Side-chain substitutions at the interface between a nanobody and HmoA

The starting design was a 121-residue nanobody (VHH), modelled against the heme-degrading monooxygenase HmoA from Betaproteobacteria with all three complementarity-determining regions (CDRs) and part of its framework touching the target. All structures and binding effects described here were predicted by computation, and none was measured. Residues are numbered sequentially along each chain rather than by an antibody scheme.

Target sequence: MRQATRENTPENAANNAKKQTRDTVRYDAQTFAHLQTGYAMYTSTFIFATRQLDERFYRLDETIATAAKAIPGYLGEESWENASTGLTSNVYYWASLEALQALMQHPAHLEAKAAQANWLDGYQVIISEVLRTYGDAGFLHPAATHQVQGGPTAQAAPPAP

Starting nanobody sequence: EVQLVESGGGLVKPGGSLRLSCAASGFTVSDALMAWFRQAPGKEREFVSAIAVGGGTFYVDSVKGRFTISRDNAKNSLYLQMNSLRAEDTAVYYCAAYVSPGRSRRGRTYWGQGTLVTVSS

Computed backbone of the complex, before any changes:
Amino acid sequence: MRQATRENTPENAANNAKKQTRDTVRYDAQTFAHLQTGYAMYTSTFIFATRQLDERFYRLDETIATAAKAIPGYLGEESWENASTGLTSNVYYWASLEALQALMQHPAHLEAKAAQANWLDGYQVIISEVLRTYGDAGFLHPAATHQVQGGPTAQAAPPAP
Amino acid sequence: EVQLVESGGGLVKPGGSLRLSCAASGFTVSDALMAWFRQAPGKEREFVSAIAVGGGTFYVDSVKGRFTISRDNAKNSLYLQMNSLRAEDTAVYYCAAYVSPGRSRRGRTYWGQGTLVTVSS
Repeated sequence: MRQATRENTPENAANNAKKQTRDTVRYDAQTFAHLQTGYAMYTSTFIFATRQLDERFYRLDETIATAAKAIPGYLGEESWENASTGLTSNVYYWASLEALQALMQHPAHLEAKAAQANWLDGYQVIISEVLRTYGDAGFLHPAATHQVQGGPTAQAAPPAP
Repeated sequence: EVQLVESGGGLVKPGGSLRLSCAASGFTVSDALMAWFRQAPGKEREFVSAIAVGGGTFYVDSVKGRFTISRDNAKNSLYLQMNSLRAEDTAVYYCAAYVSPGRSRRGRTYWGQGTLVTVSS
């Protein structure tokens, strides 16, 4: 499936409207210069505790992972595991809310959500808009695409210590 | 084994153009977040441009309108077309890939060795 050739109207309109609404929230100019980087970024985070997994779970999980990468606006993904709690956190990075919603509405995702009690002892979903990112370029992370203003948005680096 | 090999760097006058190439092996470029970084002498490495799996492109403001990132899936390669070059564009340019294989969702960064771009009279 070629996402680059898809028509680009309803999802873009919904994303623009939400972005516009957020941009009109009143804040002082210095505080929110950082929020207007020119590129939007959203995350969807799925935190879960596995009870038992079967072949159906693995097939759906692989289908969901493949589908996510095919969605226009997918920026990347990562997974973290906390061995002491048994929790897994899967994080997806998106350029638009429409892209995020496309995964949430994918048939394999809907099937997995409907059947999740067969596999999980619990889960939590978190949907976030990223306000800013920064880093030292020690590695490439999907968040690097949000660093669009030539470094930190502060006008000058603090004086060296 | 993943490898990224940059080429196309060189000496160019201000206002000139260069096209950087990055040949990838060990993964398919359309399956990864691909990016260019640069490091000028005495400075930290900085993000320049990226192209996401789905084709979205991103640029640091200082290069918008002058640089164009693209990829060629048939040649498994990433490109950076650099136009209207300035002295401040002088740097070693690095190709990078963030590859998230399969079910693990463990993204890993791979770097090329870099190609030098010098913009000078």

The target's Leu140 lay among the nanobody's Leu33, Ala35, Phe37, Ala96, Tyr98 and Thr109, while framework Trp111 rested on the neighbouring target residue Phe139. In CDR2, Val53 met the target's Lys69 and Tyr74, and Phe58 met its Tyr39, Leu75 and Thr145. CDR3 also reached an acidic patch, where Arg105 formed salt bridges with the target's Asp61 and Glu77.

The first variant, R105L in CDR3, was a poorer predicted binder than the starting design. Besides its salt bridges, the arginine had lain along the target strand from Glu77 to Ser79, paired with the Ser79 backbone and hydrogen-bonded to Tyr92. Leucine kept no stable contact, and the nanobody shifted, bringing its Phe47 against the target's Val148. A short, neutral side chain was probably a poor match for this acidic surface.

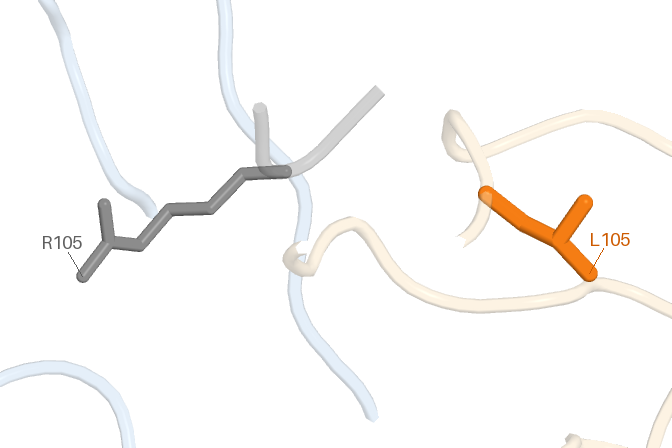
The R105L site is shown with the earlier binder laid onto the new pose, the old side chain gray and the new one orange, and no target residue (blue in the close-ups) near enough to draw. Dashes in these pictures mark polar contacts in a single prediction; a bond that most other predictions lack is treated as absent in the text.

Y98H, also in CDR3, gave a poorer predicted binder. Tyr98 had hydrogen-bonded to the backbone of the target's Glu77 while resting against Leu140, His141 and Pro142. Histidine still touched Leu140 and Pro142, but bonded to the Leu140 backbone instead. The smaller ring apparently could not span the distance to the Glu77 strand.

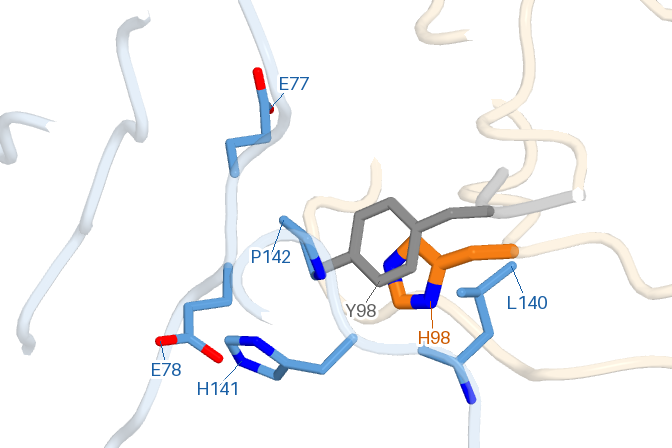
Y98H is shown with target residues Glu77, Glu78, Leu140, His141 and Pro142.

With A96W, at the base of CDR3, the nanobody became a far poorer predicted binder. Ala96 had sat directly against the target's Leu140, whereas the tryptophan variant could not be placed reliably on the target. Its contacts therefore could not be read, but a bulky indole plausibly filled the space that Leu140 needed.

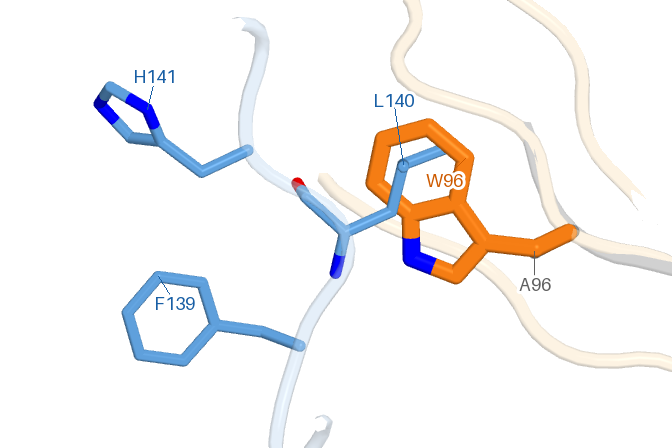
The A96W variant is laid onto the earlier design's pose, beside target residues Phe139, Leu140 and His141.

The CDR3 substitution R103G left predicted binding about the same. Arg103 had leaned on the target's Tyr58, and glycine only grazed Ala65, Thr66 and Lys69. Since the whole side chain could be removed at little cost, its contact seemed to contribute little. The substitution was not kept.

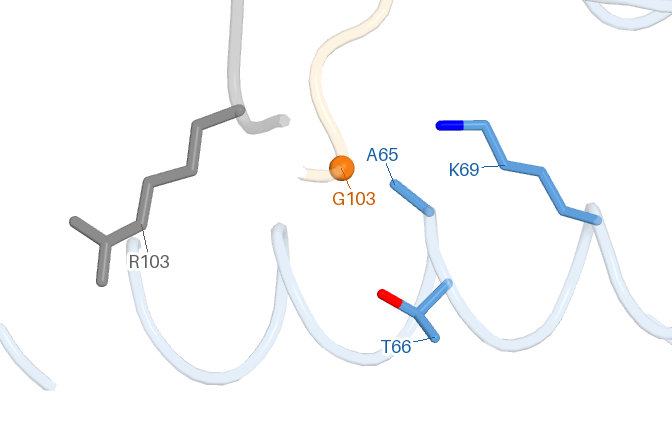
R103G is shown with the earlier binder laid onto the new pose, near target residues Ala65, Thr66 and Lys69.

At the next position, S104K produced a comparable predicted binder and was also set aside. Serine and lysine alike made only glancing contact with the target's Ser79. An added positive charge near the acidic patch brought no evident benefit, presumably because it found no partner.

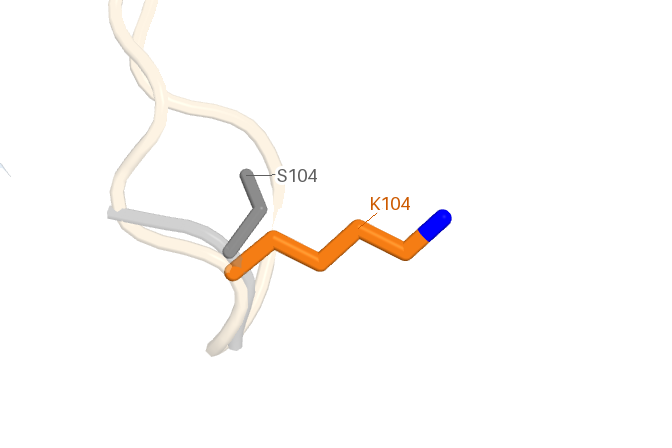
S104K is shown with no target residue close enough to be drawn.

Y98R made a better predicted binder than the starting design. Arginine preserved the tyrosine's hydrogen bond to the target's Glu77 backbone and its packing against Leu140 and Pro142, and added a bond to the Leu140 backbone, although the His141 contact lapsed. Elsewhere, the nanobody's Ala52 met the target's Leu75, and Arg105 ceased to pack against the target's Tyr92. A long side chain ending in a broad hydrogen-bond donor appeared well suited to linking the target's strand and loop. This variant became the best design so far.

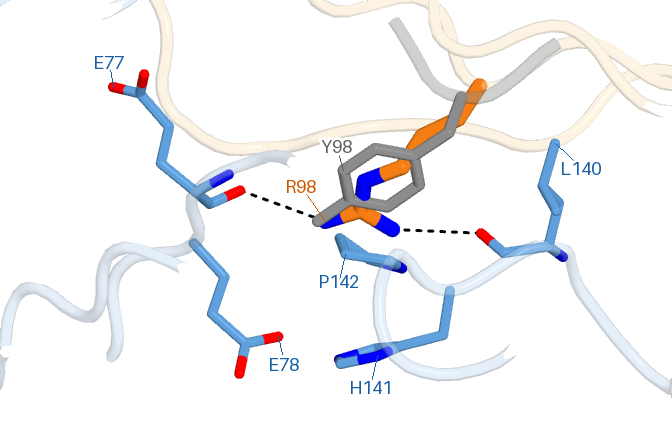
Y98R is shown among target residues Glu77, Glu78, Leu140, His141 and Pro142.

On that background, R105Y was a poorer predicted binder. Tyrosine made no lasting contact, so the salt bridges to the target's Asp61 and Glu77 and the hydrogen bond to Tyr92 disappeared. A new contact between the nanobody's Val60 and the target's Gln149 did not compensate. Size and a polar hydroxyl seemed unable to stand in for arginine's charge and flexibility.

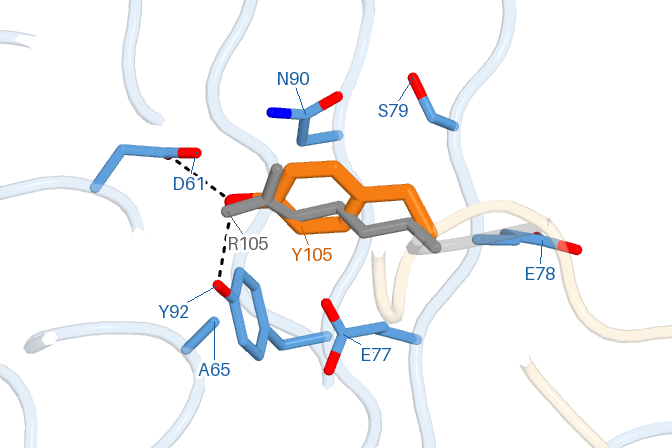
R105Y is shown with target residues including Asp61, Glu77, Ser79 and Tyr92.

V29I in CDR1 was neither a better nor a poorer predicted binder than the best design so far. Neither residue engaged the target steadily, which probably explained why an extra methylene group mattered so little. Valine was retained.

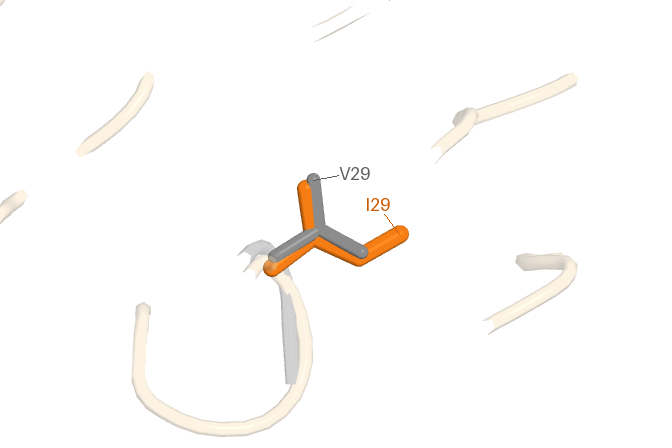
V29I is shown without target residues, as none lies close enough.

The CDR2 substitution F58M yielded a poorer predicted binder. Methionine kept the contact with the target's Thr145 and reached His146, but gave up Tyr39 and Leu75. Nearby, the nanobody's Ala52, Val53 and Tyr59 lost their respective contacts with the target's Leu75, Tyr74 and Tyr39. Its Ala50 did reach Thr145, and its own Asp61 hydrogen-bonded to Tyr39, but the rigid aromatic ring appeared to seat CDR2 better than a flexible chain did.

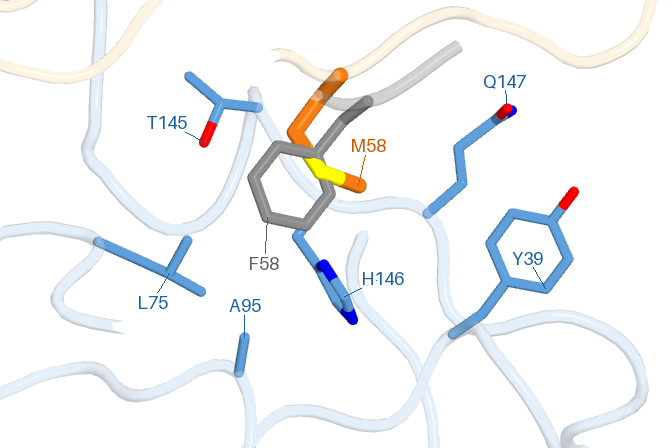
F58M is shown with target residues including Tyr39, Leu75, Thr145 and His146.

R98T made the nanobody a poorer predicted binder. Threonine hydrogen-bonded to the target's Leu140 backbone but lost the bond to Glu77 and the packing against Leu140 and Pro142. The nanobody moved on the target, and its Leu33 gained contact with Pro142. Like histidine, threonine was probably too short to reach the strand.

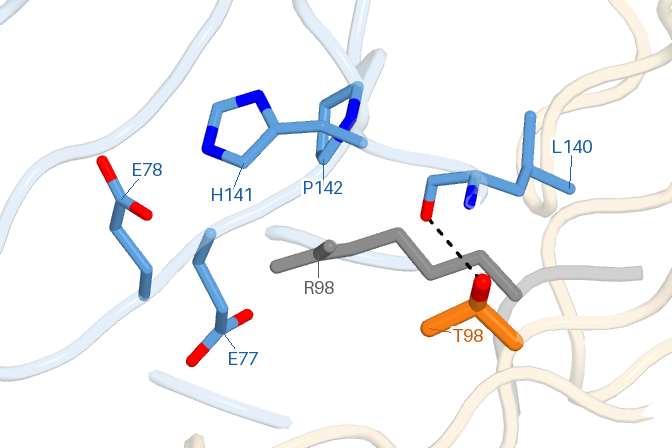
R98T is shown beside target residues Glu77, Glu78 and Leu140 to Pro142.

A far poorer predicted binder resulted from L33S in CDR1. Leu33 had formed part of the nonpolar surface around the target's Leu140, and with serine no dependable binding arrangement emerged. A small polar residue may have left that hydrophobic contact incomplete.

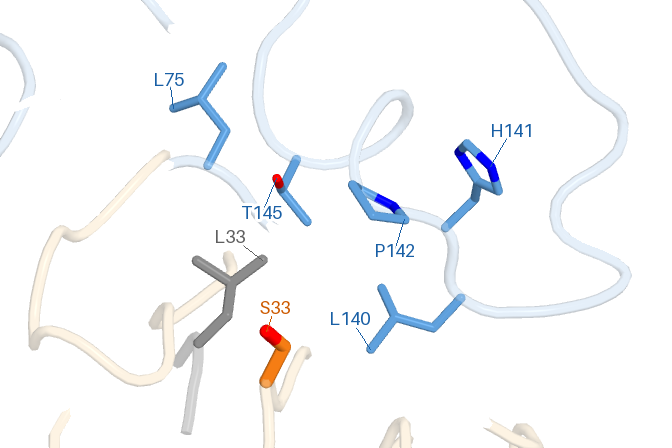
L33S is shown with target residues Leu75, Leu140, His141, Pro142 and Thr145.

The R98N variant was a poorer predicted binder than the best design so far. Asparagine touched the target's Leu140 and bonded to its backbone, but reached neither Glu77 nor Pro142. This reinforced the inference that holding the Leu140 loop alone was insufficient at this position.

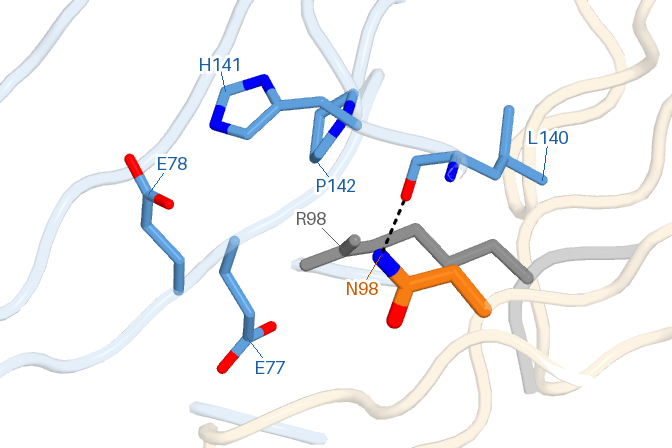
R98N is shown near target residues Glu77, Glu78, Leu140, His141 and Pro142.

R105L, now made in the presence of Arg98, again gave a poorer predicted binder. This time leucine rested against the target's Ser79, but it could form none of the arginine's salt bridges or its hydrogen bond to Tyr92. The nanobody's Phe58 and Val60 picked up contacts with the target's His146 and Gln149, respectively, which apparently could not offset the lost charge pairing.

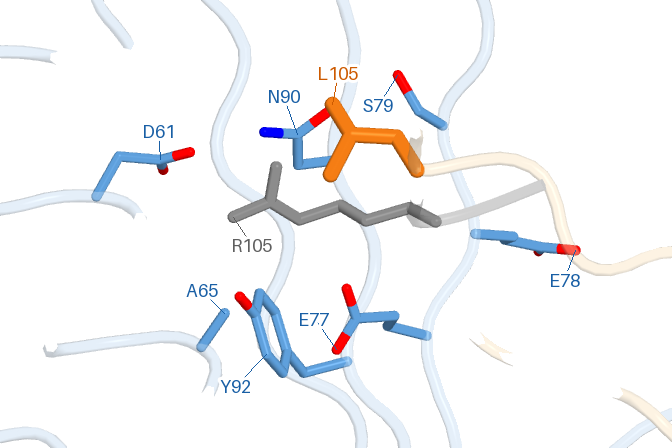
R105L is shown with target residues including Asp61, Glu77, Ser79 and Tyr92.

Introducing G107P into CDR3 produced a better predicted binder. Glycine had made no stable contact, whereas proline lay against the target's Glu78. The nanobody's Arg98 also gained a salt bridge with Glu78 and its Leu33 reached Pro142, while its Ala52 parted from Leu75. Proline restricts backbone motion, so it may have steadied the loop as well as adding contact surface. The variant, carrying Y98R and G107P, became the best design so far.

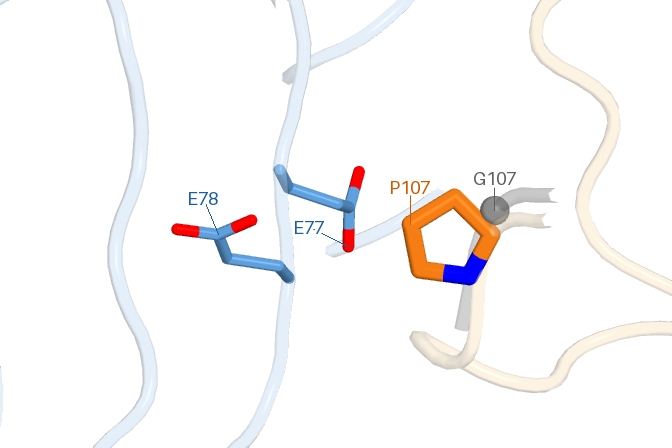
G107P is shown beside target residues Glu77 and Glu78.

G56L in CDR2 was in turn a better predicted binder. Where glycine had not engaged the target, leucine packed against Pro72 and Pro152, whose rings offer nonpolar surface. The adjacent nanobody residue Thr57 formed hydrogen bonds with the target's Thr153 backbone, although the nanobody's Tyr59 and Lys64 lost contact with Tyr39. Leucine seemed to help hold the target's C-terminal segment alongside CDR2. It was carried forward with Y98R and G107P.

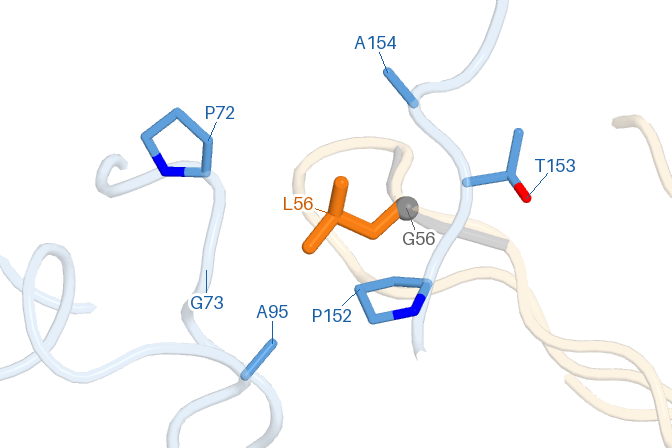
G56L is shown with target residues including Pro72, Gly73, Pro152 and Thr153.

Changing the same position again, with L56T, gave a poorer predicted binder. Threonine only brushed the target's Pro72 and Gly73, and the nanobody's Thr57 lost its bonds to Thr153 and its contact with Gln155. The backbone pairing had thus come and gone with leucine, suggesting that it depended on a larger hydrophobic neighbour.

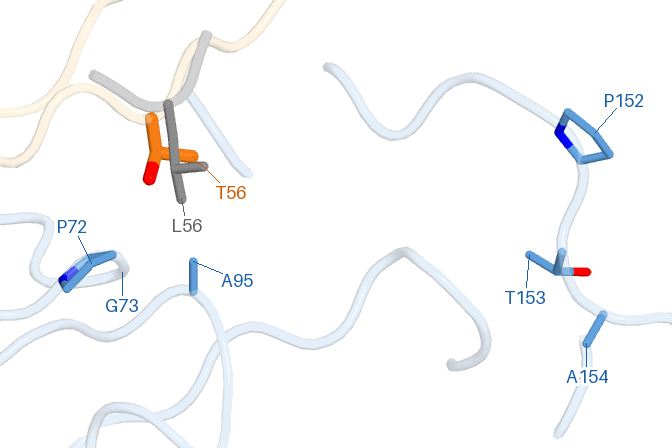
L56T is shown near target residues including Pro72, Gly73, Pro152 and Thr153.

R98K was a far poorer predicted binder than the best design so far. In that design, Arg98 bonded to the target's Glu77 backbone and formed a salt bridge with Glu78. Lysine did neither, bonding to the Leu140 backbone while still packing against Leu140 and Pro142. The nanobody's Thr57 also lost a hydrogen bond to Thr153 and its contact with Gln155, and its Arg105 came away from Glu78. Positive charge alone was evidently insufficient, perhaps because a single amino group cannot reproduce the spread of donors on a guanidinium group.

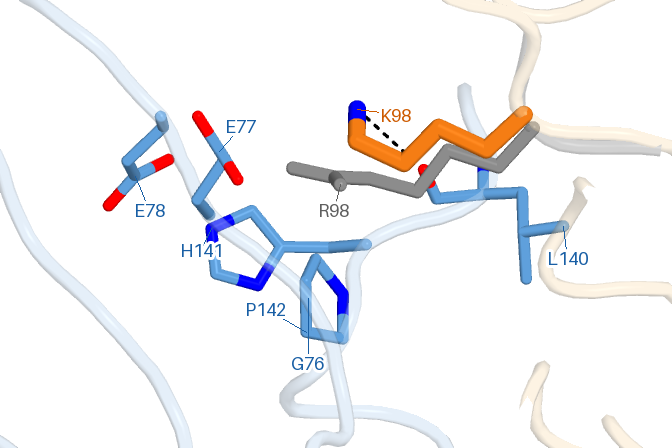
R98K is shown with target residues Gly76 to Glu78 and Leu140 to Pro142.

With L33R in CDR1, the nanobody was a far poorer predicted binder. Leucine had rested on the target's Leu140 and Pro142, and the arginine variant yielded no trustworthy model of the complex. Taken with the serine result, this suggested that the site tolerated polar side chains badly, whether small or large.

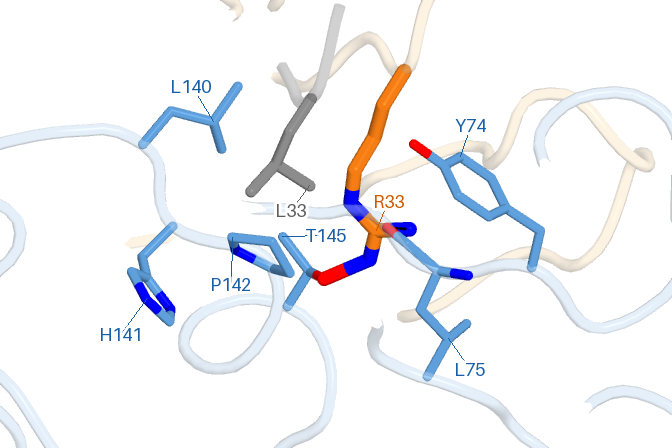
L33R is shown with target residues including Leu75, Leu140, Pro142 and Thr145.

The best design overall combined G56L, Y98R and G107P. It was a far better predicted binder than the starting design, and its interface was modelled with confidence.

Final nanobody sequence: EVQLVESGGGLVKPGGSLRLSCAASGFTVSDALMAWFRQAPGKEREFVSAIAVGGLTFYVDSVKGRFTISRDNAKNSLYLQMNSLRAEDTAVYYCAARVSPGRSRRPRTYWGQGTLVTVSS

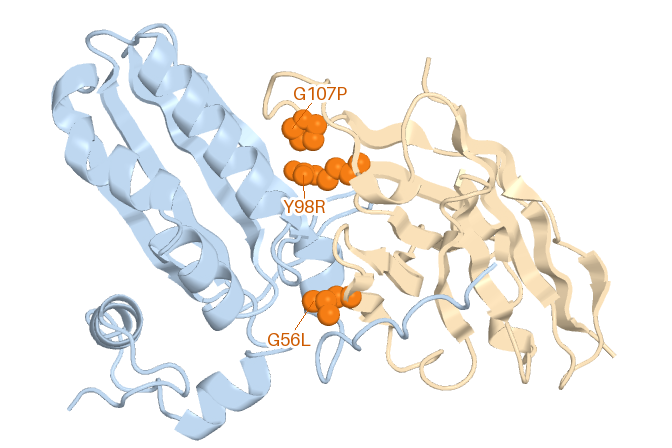
The final complex is shown with the target pale blue, the nanobody pale orange and the side chains changed by G56L, Y98R and G107P as orange spheres.

Overall, the predictions favored a binder that enclosed the target's Leu140 in a close-fitting, largely nonpolar pocket, with hydrophobic leucine at nanobody position 33 and small alanine at 96. In CDR3 they favored arginine at 98, to connect the target's Leu140 loop with Glu77 and Glu78, arginine at 105, to pair with the target's Asp61 and Glu77, and proline at 107 against Glu78. In CDR2 they favored an aromatic ring at 58, against the target's Tyr39, Leu75 and Thr145, and leucine at 56, against Pro72 and Pro152. The substitutions tried at 29, 103 and 104 made little difference. The predictions weighed most heavily against polar residues at 33, bulk at 96 and lysine at 98, and also disfavored shorter side chains at 98, neutral ones at 105, methionine at 58 and small residues at 56.